Designing a minibinder for a bacterial DUF1353 protein

The site considered here, on a bacterial DUF1353 domain-containing protein, posed a problem of mixed chemistry. Aromatic and small hydrophobic side chains lay among arginines and acidic residues, so a binder had to cover greasy patches without burying charges that had no partner. All structures and binding changes described here came from computation, and none was confirmed by measurement.

The target sequence: MTIRHWVACRCLALATTSLLAHPAFSQDFGRYEGTVQTEWLEDGRKMRLLAPFTYYDHKGRKWDAPKDWVVDGASIPQVAWTFSGGPYEGKYRNASVVHDVGCDRKAQPWEDVHEVFYYGMLASGVEPWRAKIMYAAVYHFGPRWPRFVEVRDKTWRPRDVVPPHTVGAVKGSTAMVVASGSRAISGNDGNGSKTEKVAVVAINPPEKKFTAADFEELKGRIEASSATDSVSLQEIRNFVPTKQ

The starting 65-residue binder: MKIKKAWVEPLPESSDPNVGLGIIETEDGELFAFQFDKKTMELYSPPFDPEKRKLYEEALEILKK

Predicted complex (target, then binder):
């Protein structure tokens, strides 16, 4: 009588761990440091920051809102408040504080301040299509200010003013020389009698041309694509209204 | 870098009357621009470069005269 024992092969269930490839976030949405802490001022409209608040943007740049800075949401256009319920409501508050300080300070290009508002809203969990409507409002109706670039060029001529696009300025920006001169380049380049041109150039923003009707058309486009989030920031910036 | 002179230029098409445009000419003929608050005489967005920061702060002291 032979008893055969079946040796059960233990099939090790290979759990194929699919590494869920995180989408390649070469640009994350950034992060906040601190919390917005404020007191209302006597006018019932302005708020003073009681503690520092910082945003580190998607490019690693630091955007400070210092203690004692006064904010009032004035940098956020009325068309955005109608949509959001107010600049300091819920998930919009952190980004709105950073945006107010950036617009007051004017230390960075106005284009960057409005873009930081978008990514700052995403970092707070605002839906992308909602953040895009808010971005459209600040981009087209929000504050704009000039920036200044320092130029030097051995071959520079007065008509060869730095085109605004070479410094990342938007289409329709203009350039104006606000100071210029020549300097000797006395480095041992043969006879040592060479000069280079130097200038400070103002890059002025384009005029704001968007109407309320234009905004409603763009907002409708963004809303219609909300399920796919297919309208880019570039398309928002370059939007051509039907009535143009 | 040594400052030869510093002066204020008008801000073209500026909507903020409190922002000043400072221009620096160095002894070797370079030009630099910076923005400052006219009321507080403080830099807007001080540069990360310590040498530029020092230069702009020195220029502000000249402009206070």
């Amino acid at each position: 009588m032979t008893i055969r024992h079946w040796v059960a092969c233990r099939c090790l269930a290979l759990a194929t761990t699919s590494l869920l490839a995180h989408p390649a976030f070469s640009q994350d949405f950034g992060r906040y440091e601190g919390t917005v802490q404020t007191e209302w001022l006597e006018d019932g409209r302005k708020m003073r920051l009681l503690a520092p608040f910082t945003y580190y943007d998607h490019k690693g740049r630091k955007w400070d809102a210092p203690k004692d800075w006064v904010v009032d949401g004035a940098s956020i256009p009325q068309v955005a408040w109608t949509f959001s319920g107010g600049p300091y409501e819920g998930k919009y508050r952190n980004a709105s504080v950073v945006h107010d300080v950036g617009c007051d300070r004017k230390a960075q290009p106005w284009e960057d301040v409005h873009e930081v508002f978008y990514y700052g809203m995403l970092a707070s969990g605002v839906e992308p299509w909602r953040a895009k409507i808010m971005y459209a409002a600040v981009y087209h109706f929000g504050p704009r200010w000039p920036r200044f670039v320092e130029v030097r060029d051995k071959t520079w001529r007065p008509r060869d003013v730095v085109p605004p696009h070479t410094v990342g300025a938007v289409k329709g920006s203009t350039a104006m020389v606000v100071a210029s001169g020549s300097r000797a380049i006395s480095g041992n380049d043969g006879n040592g009698s060479k000069t280079e041109k130097v200038a400070v150039v103002a890059i002025n923003p384009p005029e704001k041309k968007f109407t309320a009707a234009d905004f409603e058309e763009l907002k409708g486009r963004i809303e219609a694509s909300s399920a796919t989030d297919s309208v880019s920031l570039q398309e928002i910036r370059n939007f051509v209204p039907t009535k143009q | 870098m040594k400052i030869k002179k510093a002066w204020v230029e008008p801000l073209p098409e500026s909507s903020d009357p409190n922002v000043g445009l400072g221009i620096i000419e160095t002894e070797d003929g370079e030009l630099f621009a910076f923005q400052f608050d006219k009321k507080t005489m403080e830099l807007y967005s001080p540069p990360f470069d310590p040498e530029k920061r020092k230069l702009y702060e020195e220029a502000l002291e000249i402009l206070k005269k």

In the starting model, the binder's third strand ran along the target, with a backbone hydrogen bond from Ala33 to the target's Glu150. The binder's Asp28 and Glu30 faced target arginines, while its Leu11, Pro12 and Leu21 gathered around the target's Phe148. Each variant was compared with the parent sequence, meaning the best design up to that point.

Engineered into the starting binder, p.Ser45Tyr was predicted to tighten binding. The serine, in a binder loop, had rested on the target's Ala107 and hydrogen-bonded to Gln108. The tyrosine instead made a backbone hydrogen bond to the target's Asp64. Meanwhile the binder's Pro46 gained contact with Trp63 and a backbone hydrogen bond to Gln108, and its Gln35 reached Ala107. The benefit may therefore have come from reseating the loop more than from the ring itself. This variant became the parent sequence.

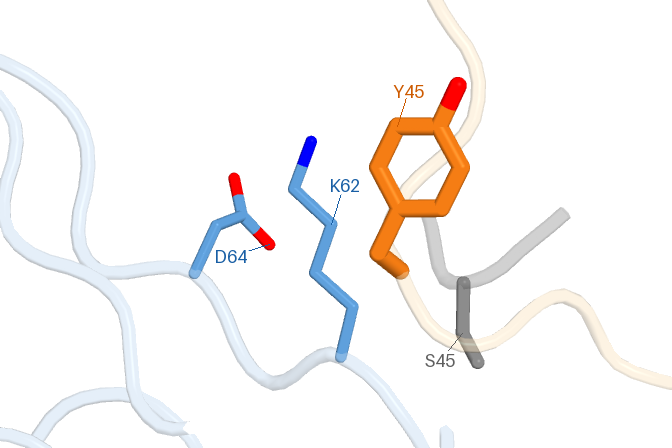
The p.Ser45Tyr edit near target Lys62 and Asp64, with the old binder overlaid on the new pose, the old side chain in gray, the new one in orange and target residues in blue. Here and below, any dashes link polar atoms that lie close in one sampled model; the text follows the consensus of the predictions, so the two can differ.

For p.Gln35His, computed binding was much weaker than that of the parent sequence. Gln35, on the binder's third strand, had hydrogen-bonded to the backbone of the target's Lys106 and lain against Ala107. The histidine variant could not be placed reliably on the target, so its contacts were unknown. A rigid ring may have fitted poorly beside this target loop.

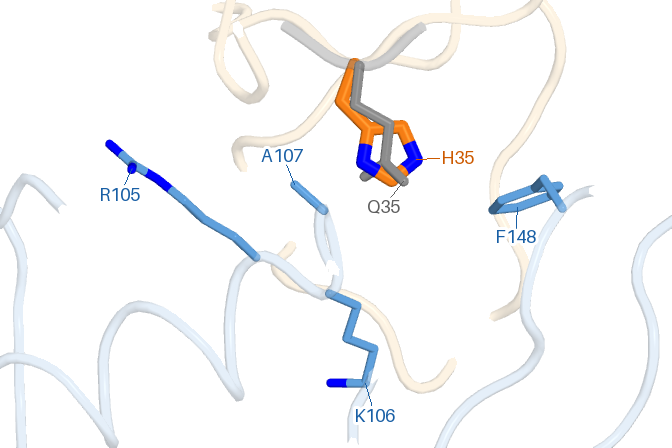
The p.Gln35His edit on the parent's pose, near target Arg105, Lys106, Ala107 and Phe148.

Following p.Gly29Tyr, predicted affinity fell sharply. The binder's Gly29, also on the third strand, had only grazed the target's Arg183 and Val198, and no dependable complex emerged with tyrosine. Glycine permits backbone angles that other residues resist, and this one sat between the salt-bridging Asp28 and Glu30, so a bulky replacement may have disturbed their placement.

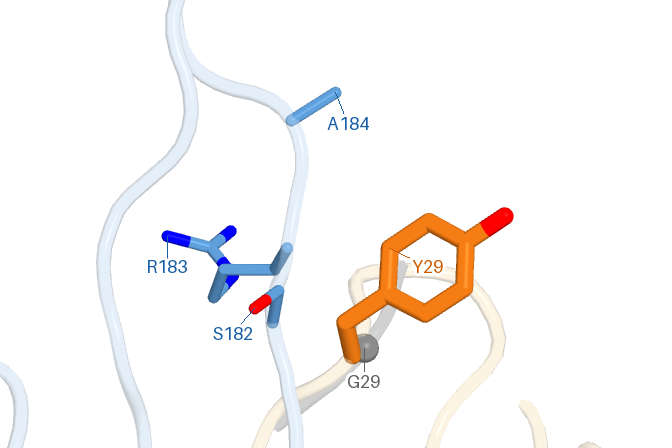
The p.Gly29Tyr edit on the parent's pose, near target Ser182, Arg183 and Ala184.

Introduced together, p.Gln35Leu, p.Phe48Leu and p.Asp49Glu greatly loosened modelled binding. In the parent sequence, Gln35 bonded to the target's Lys106 backbone, the loop residue Phe48 leaned on the target's Phe148, and Asp49 had no lasting partner. The edits removed a polar group and an aromatic ring from the interface, but the variant's position was uncertain and no single edit could be blamed.

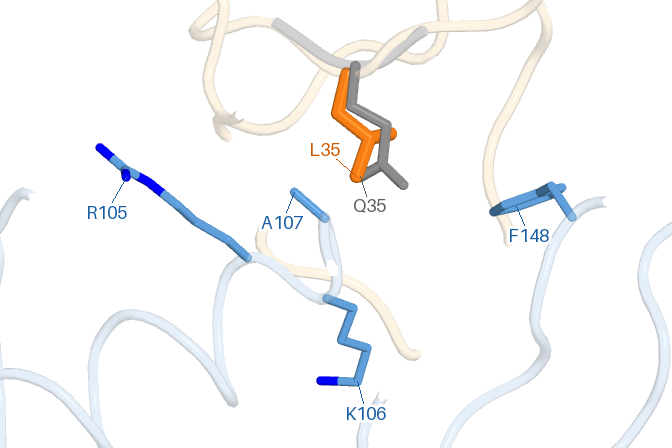
The p.Gln35Leu edit on the parent's pose, near target Arg105, Lys106, Ala107 and Phe148.

The variant carrying p.Gln35Leu, p.Tyr45Asp and p.Phe48Asp was expected to bind far more weakly than the parent sequence, and it found no settled orientation. Besides changing Gln35, it replaced binder aromatics with acids. Asp45 might have been repelled by the target's Asp64, and Asp48 was a poor chemical match for the target's Phe148, though neither effect was isolated.

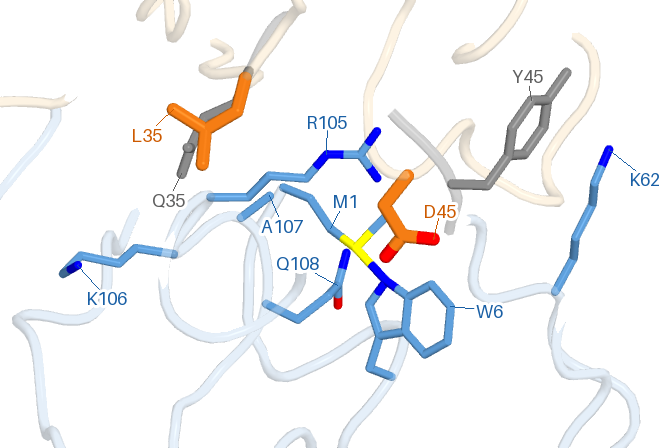
The p.Gln35Leu and p.Tyr45Asp edits on the parent's pose, with target residues including Lys62, Lys106, Ala107 and Gln108.

With p.Asp16Pro, p.Leu21Phe and p.Tyr45Arg, computed affinity dropped steeply. The binder's loop residue Asp16 had brushed the target's Trp69 and Asp104, Leu21 on its second strand had contacted Phe148, and Tyr45 had bonded to Asp64 through its backbone. No trustworthy arrangement was obtained. A stiffened loop, crowding at Phe148 or the loss of tyrosine could each have contributed.

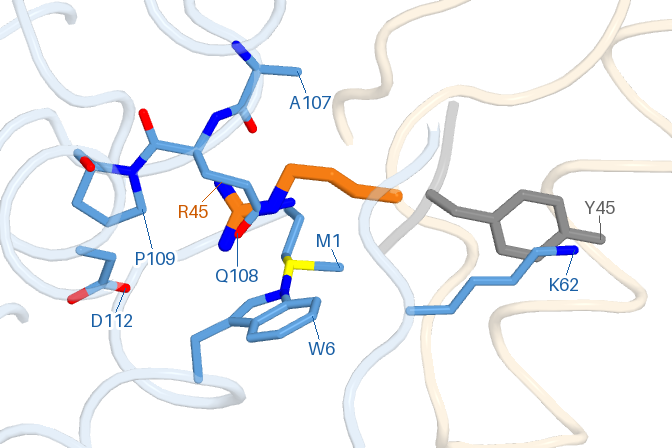
The p.Tyr45Arg edit on the parent's pose, with target residues including Ala107, Gln108, Pro109 and Asp112.

Built into the parent sequence, p.Leu21Tyr, p.Tyr44Asp and p.Pro46Lys were predicted to weaken binding severely. Again a ring replaced the leucine beside the target's Phe148. In the binder loop, Tyr44 had covered the target's Arg105 and Ala107, and Pro46 had sat against Trp63 and Gln108. Charged replacements plausibly gave up that packing and the proline's rigidity, but the model was too uncertain to show it.

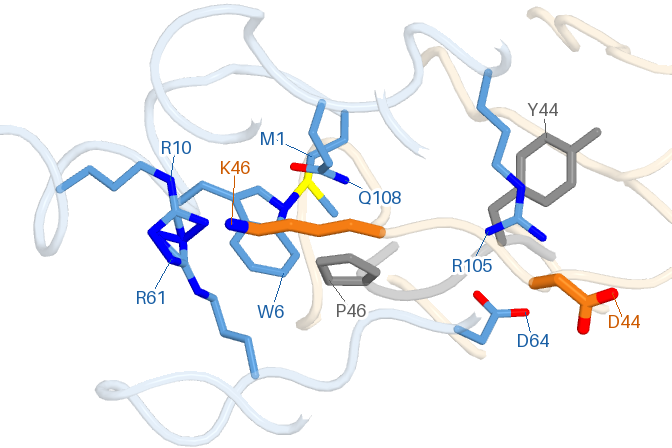
The p.Pro46Lys and p.Tyr44Asp edits on the parent's pose, with target residues including Arg61, Asp64, Arg105 and Gln108.

The p.Glu9Ile variant had much weaker predicted binding than the parent sequence. Glu9, on the binder's first strand, had rested against the target's Val178. Isoleucine would seem a natural neighbor for valine, yet no credible complex formed, and the contacts did not explain why.

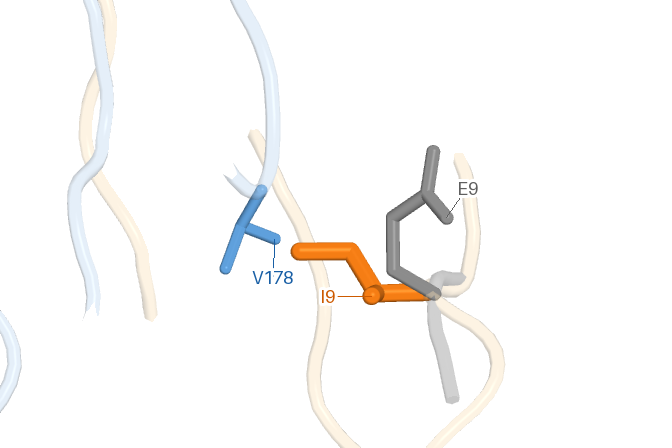
The p.Glu9Ile edit on the parent's pose, beside target Val178.

After p.Pro46Phe, expected affinity decreased by a wide margin. This time the binder's proline changed alone, putting at stake its packing against the target's Trp63 and Gln108 and its backbone hydrogen bond to the latter. The variant's placement was unresolved. Since phenylalanine is also hydrophobic, the proline's compact shape or its restraint of the loop probably mattered more than greasiness.

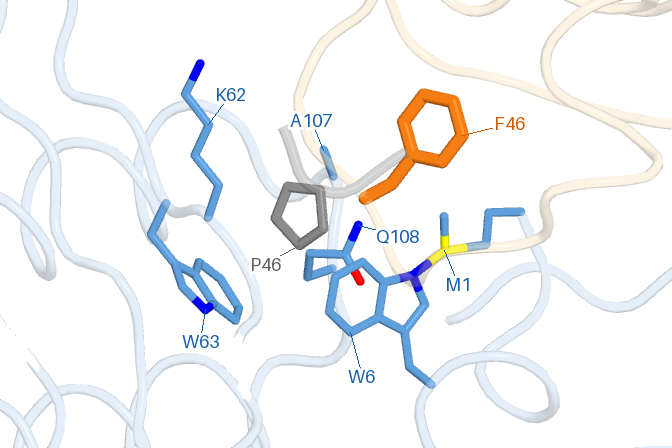
The p.Pro46Phe edit on the parent's pose, with target residues including Trp63, Ala107 and Gln108.

Placed in the binder's third strand, p.Glu30Trp greatly loosened computed binding. The glutamate had formed salt bridges with the target's Arg152 and Arg183. Tryptophan lay against those arginines and Val198 but could not balance their charge, and farther away the binder's Pro46 lost its hold on Trp63 and Gln108. Aromatic packing seemed a poor substitute for a carboxylate here.

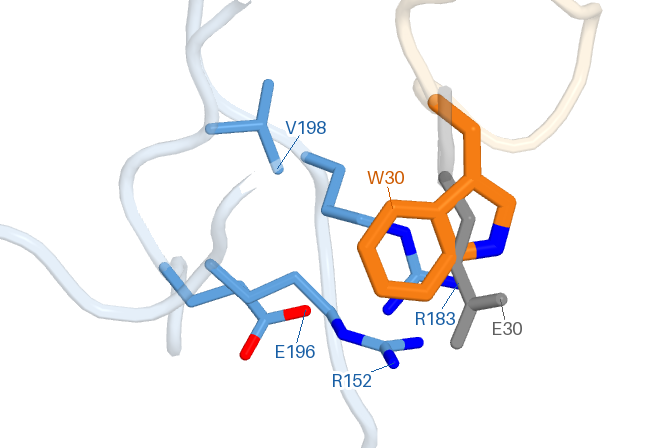
The p.Glu30Trp edit among target Arg152, Arg183, Glu196 and Val198.

For p.Leu11Asn, modelled binding was stronger than that of the parent sequence. This binder loop position touched the target's Phe148 both before and after, but the whole binder shifted. Its Ser14 now hydrogen-bonded to the backbone of the target's Arg105, Asp16 formed a salt bridge with that arginine, and Val19 met Ala107. In exchange, the binder's Pro12 left Phe148, and Pro46 lost its Trp63 contact and its hydrogen bond to Gln108. The polar asparagine may have let the loop settle toward Arg105. This variant became the parent sequence.

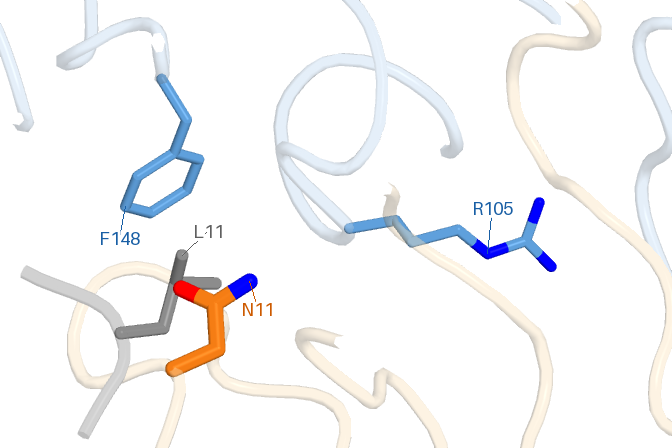
The p.Leu11Asn edit with target Arg105 and Phe148.

Following p.Leu31Tyr, predicted affinity fell far below that of the new parent sequence. Leu31, on the binder's third strand, had nestled among the target's Ala179, Ser180, Val198 and Ala199. The variant yielded no convincing complex. This patch of small side chains may have left too little room for a long, rigid ring tipped with a hydroxyl.

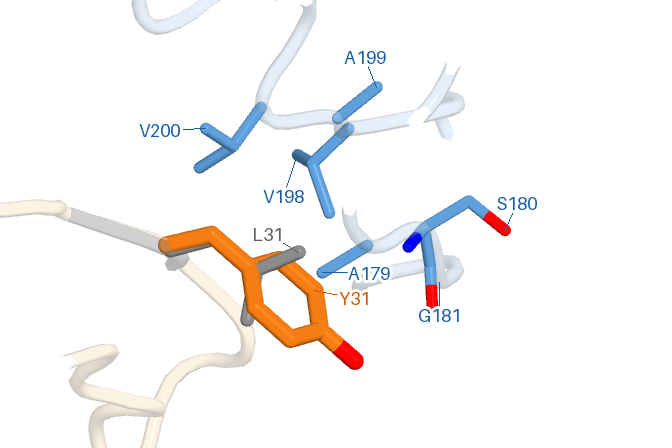
The p.Leu31Tyr edit on the parent's pose, near target Ala179, Ser180, Gly181, Val198, Ala199 and Val200.

Engineered in together, p.Gln35Ile, p.Asp37Asn and p.Phe48Ser tightened predicted binding. By then the binder's Gln35 contacted the target's Ala107 and Phe148 and hydrogen-bonded to the Ala107 backbone. Isoleucine kept the packing without the hydrogen bond. Binder position 37, on the same strand, had no persistent partner before or after. Ser48 gave up the phenylalanine's contacts with the target's Lys59 and Arg61, and the binder's Tyr45 also left Arg61. Isoleucine suits both a strand and nonpolar neighbors, but the gain could not be assigned to one edit. All three were carried into the parent sequence.

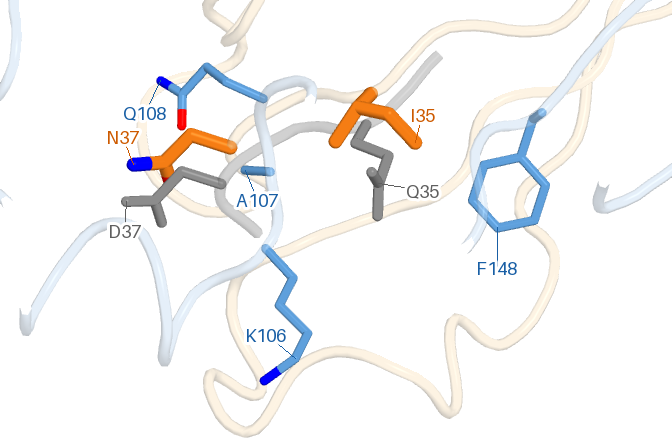
The p.Gln35Ile and p.Asp37Asn edits near target Lys106, Ala107, Gln108 and Phe148.

The variant combining p.Glu30Gln, p.Ile35Val and p.Lys52Tyr was computed to bind much more weakly than the parent sequence, and its orientation remained in doubt. It removed the charges pairing the binder's Glu30 with the target's Arg152 and Arg183, and the binder's helical Lys52 with Glu150. It also shortened the side chain facing the target's Ala107 and Phe148. Lost charge pairing was a likely cause, though it was not separated from the valine's effect.

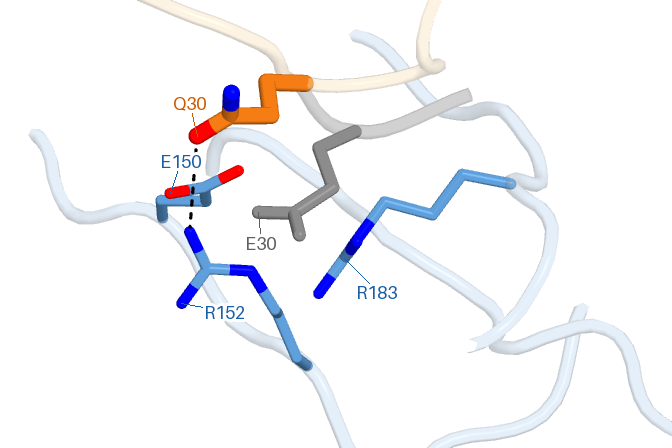
The p.Glu30Gln edit with target Glu150, Arg152 and Arg183.

With p.Trp7Ile, p.Val19Gln and p.Tyr44Phe, expected affinity declined heavily. The binder's first-strand Trp7 had only skimmed the target's Ala179, while Val19 on the second strand and Tyr44 both lay against Arg105 and Ala107. Tyr44 also bonded to Gln108 through its backbone, which phenylalanine could in principle still do. With no reliable complex to inspect, poorer packing by Gln19 and changes within the binder's own fold remained possibilities.

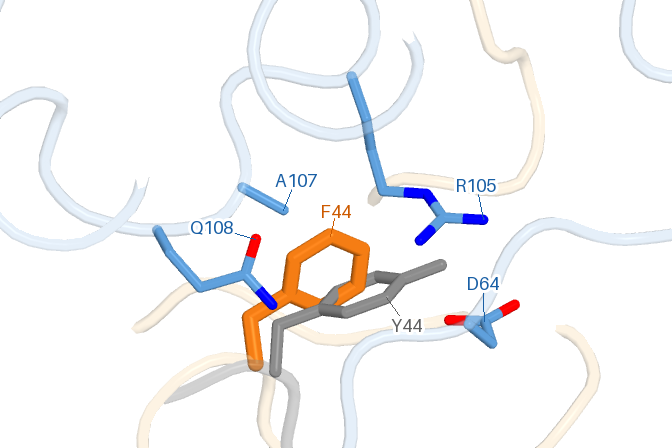
The p.Tyr44Phe edit on the parent's pose, near target Asp64, Arg105, Ala107 and Gln108.

The best design overall carried p.Leu11Asn, p.Gln35Ile, p.Asp37Asn, p.Ser45Tyr and p.Phe48Ser. It was predicted to bind far better than the starting binder, and its interface was modelled with confidence.

Its sequence: MKIKKAWVEPNPESSDPNVGLGIIETEDGELFAFIFNKKTMELYYPPSDPEKRKLYEEALEILKK

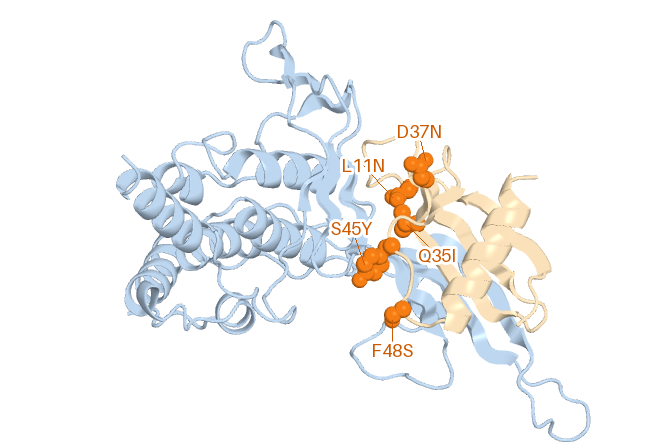
The final complex, with the target in pale blue, the binder in pale orange and side chains that differ from the start as orange spheres.

The predictions favored a binder anchored by its third strand. That meant an acidic residue at position 30, supported by Asp28, facing the target's Arg152 and Arg183, and a leucine-sized side chain at 31 on the patch around Ala179 and Val198. The target's Glu150 was met by the binder's Ala33 backbone, Lys52 and Tyr56. Its Phe148 was covered by the aliphatic Leu21 and Ile35, with polar Asn11 alongside.

Around the target's Asp104 to Asp112, the models favored the binder's Ser14 and Ser15 for hydrogen bonds to the backbone, Asp16 for charge pairing with Arg105, and Val19 and Tyr44 for packing. Tyr45 ended up against Gln108 and Pro109, hydrogen-bonded to Asp112. The predictions argued against aromatic replacements at binder positions 29, 30, 31 and 46, histidine at 35 and isoleucine at 9. More tentatively, since those edits came in groups, they discouraged rings at 21, charges at 44 and 45, and the loss of Lys52.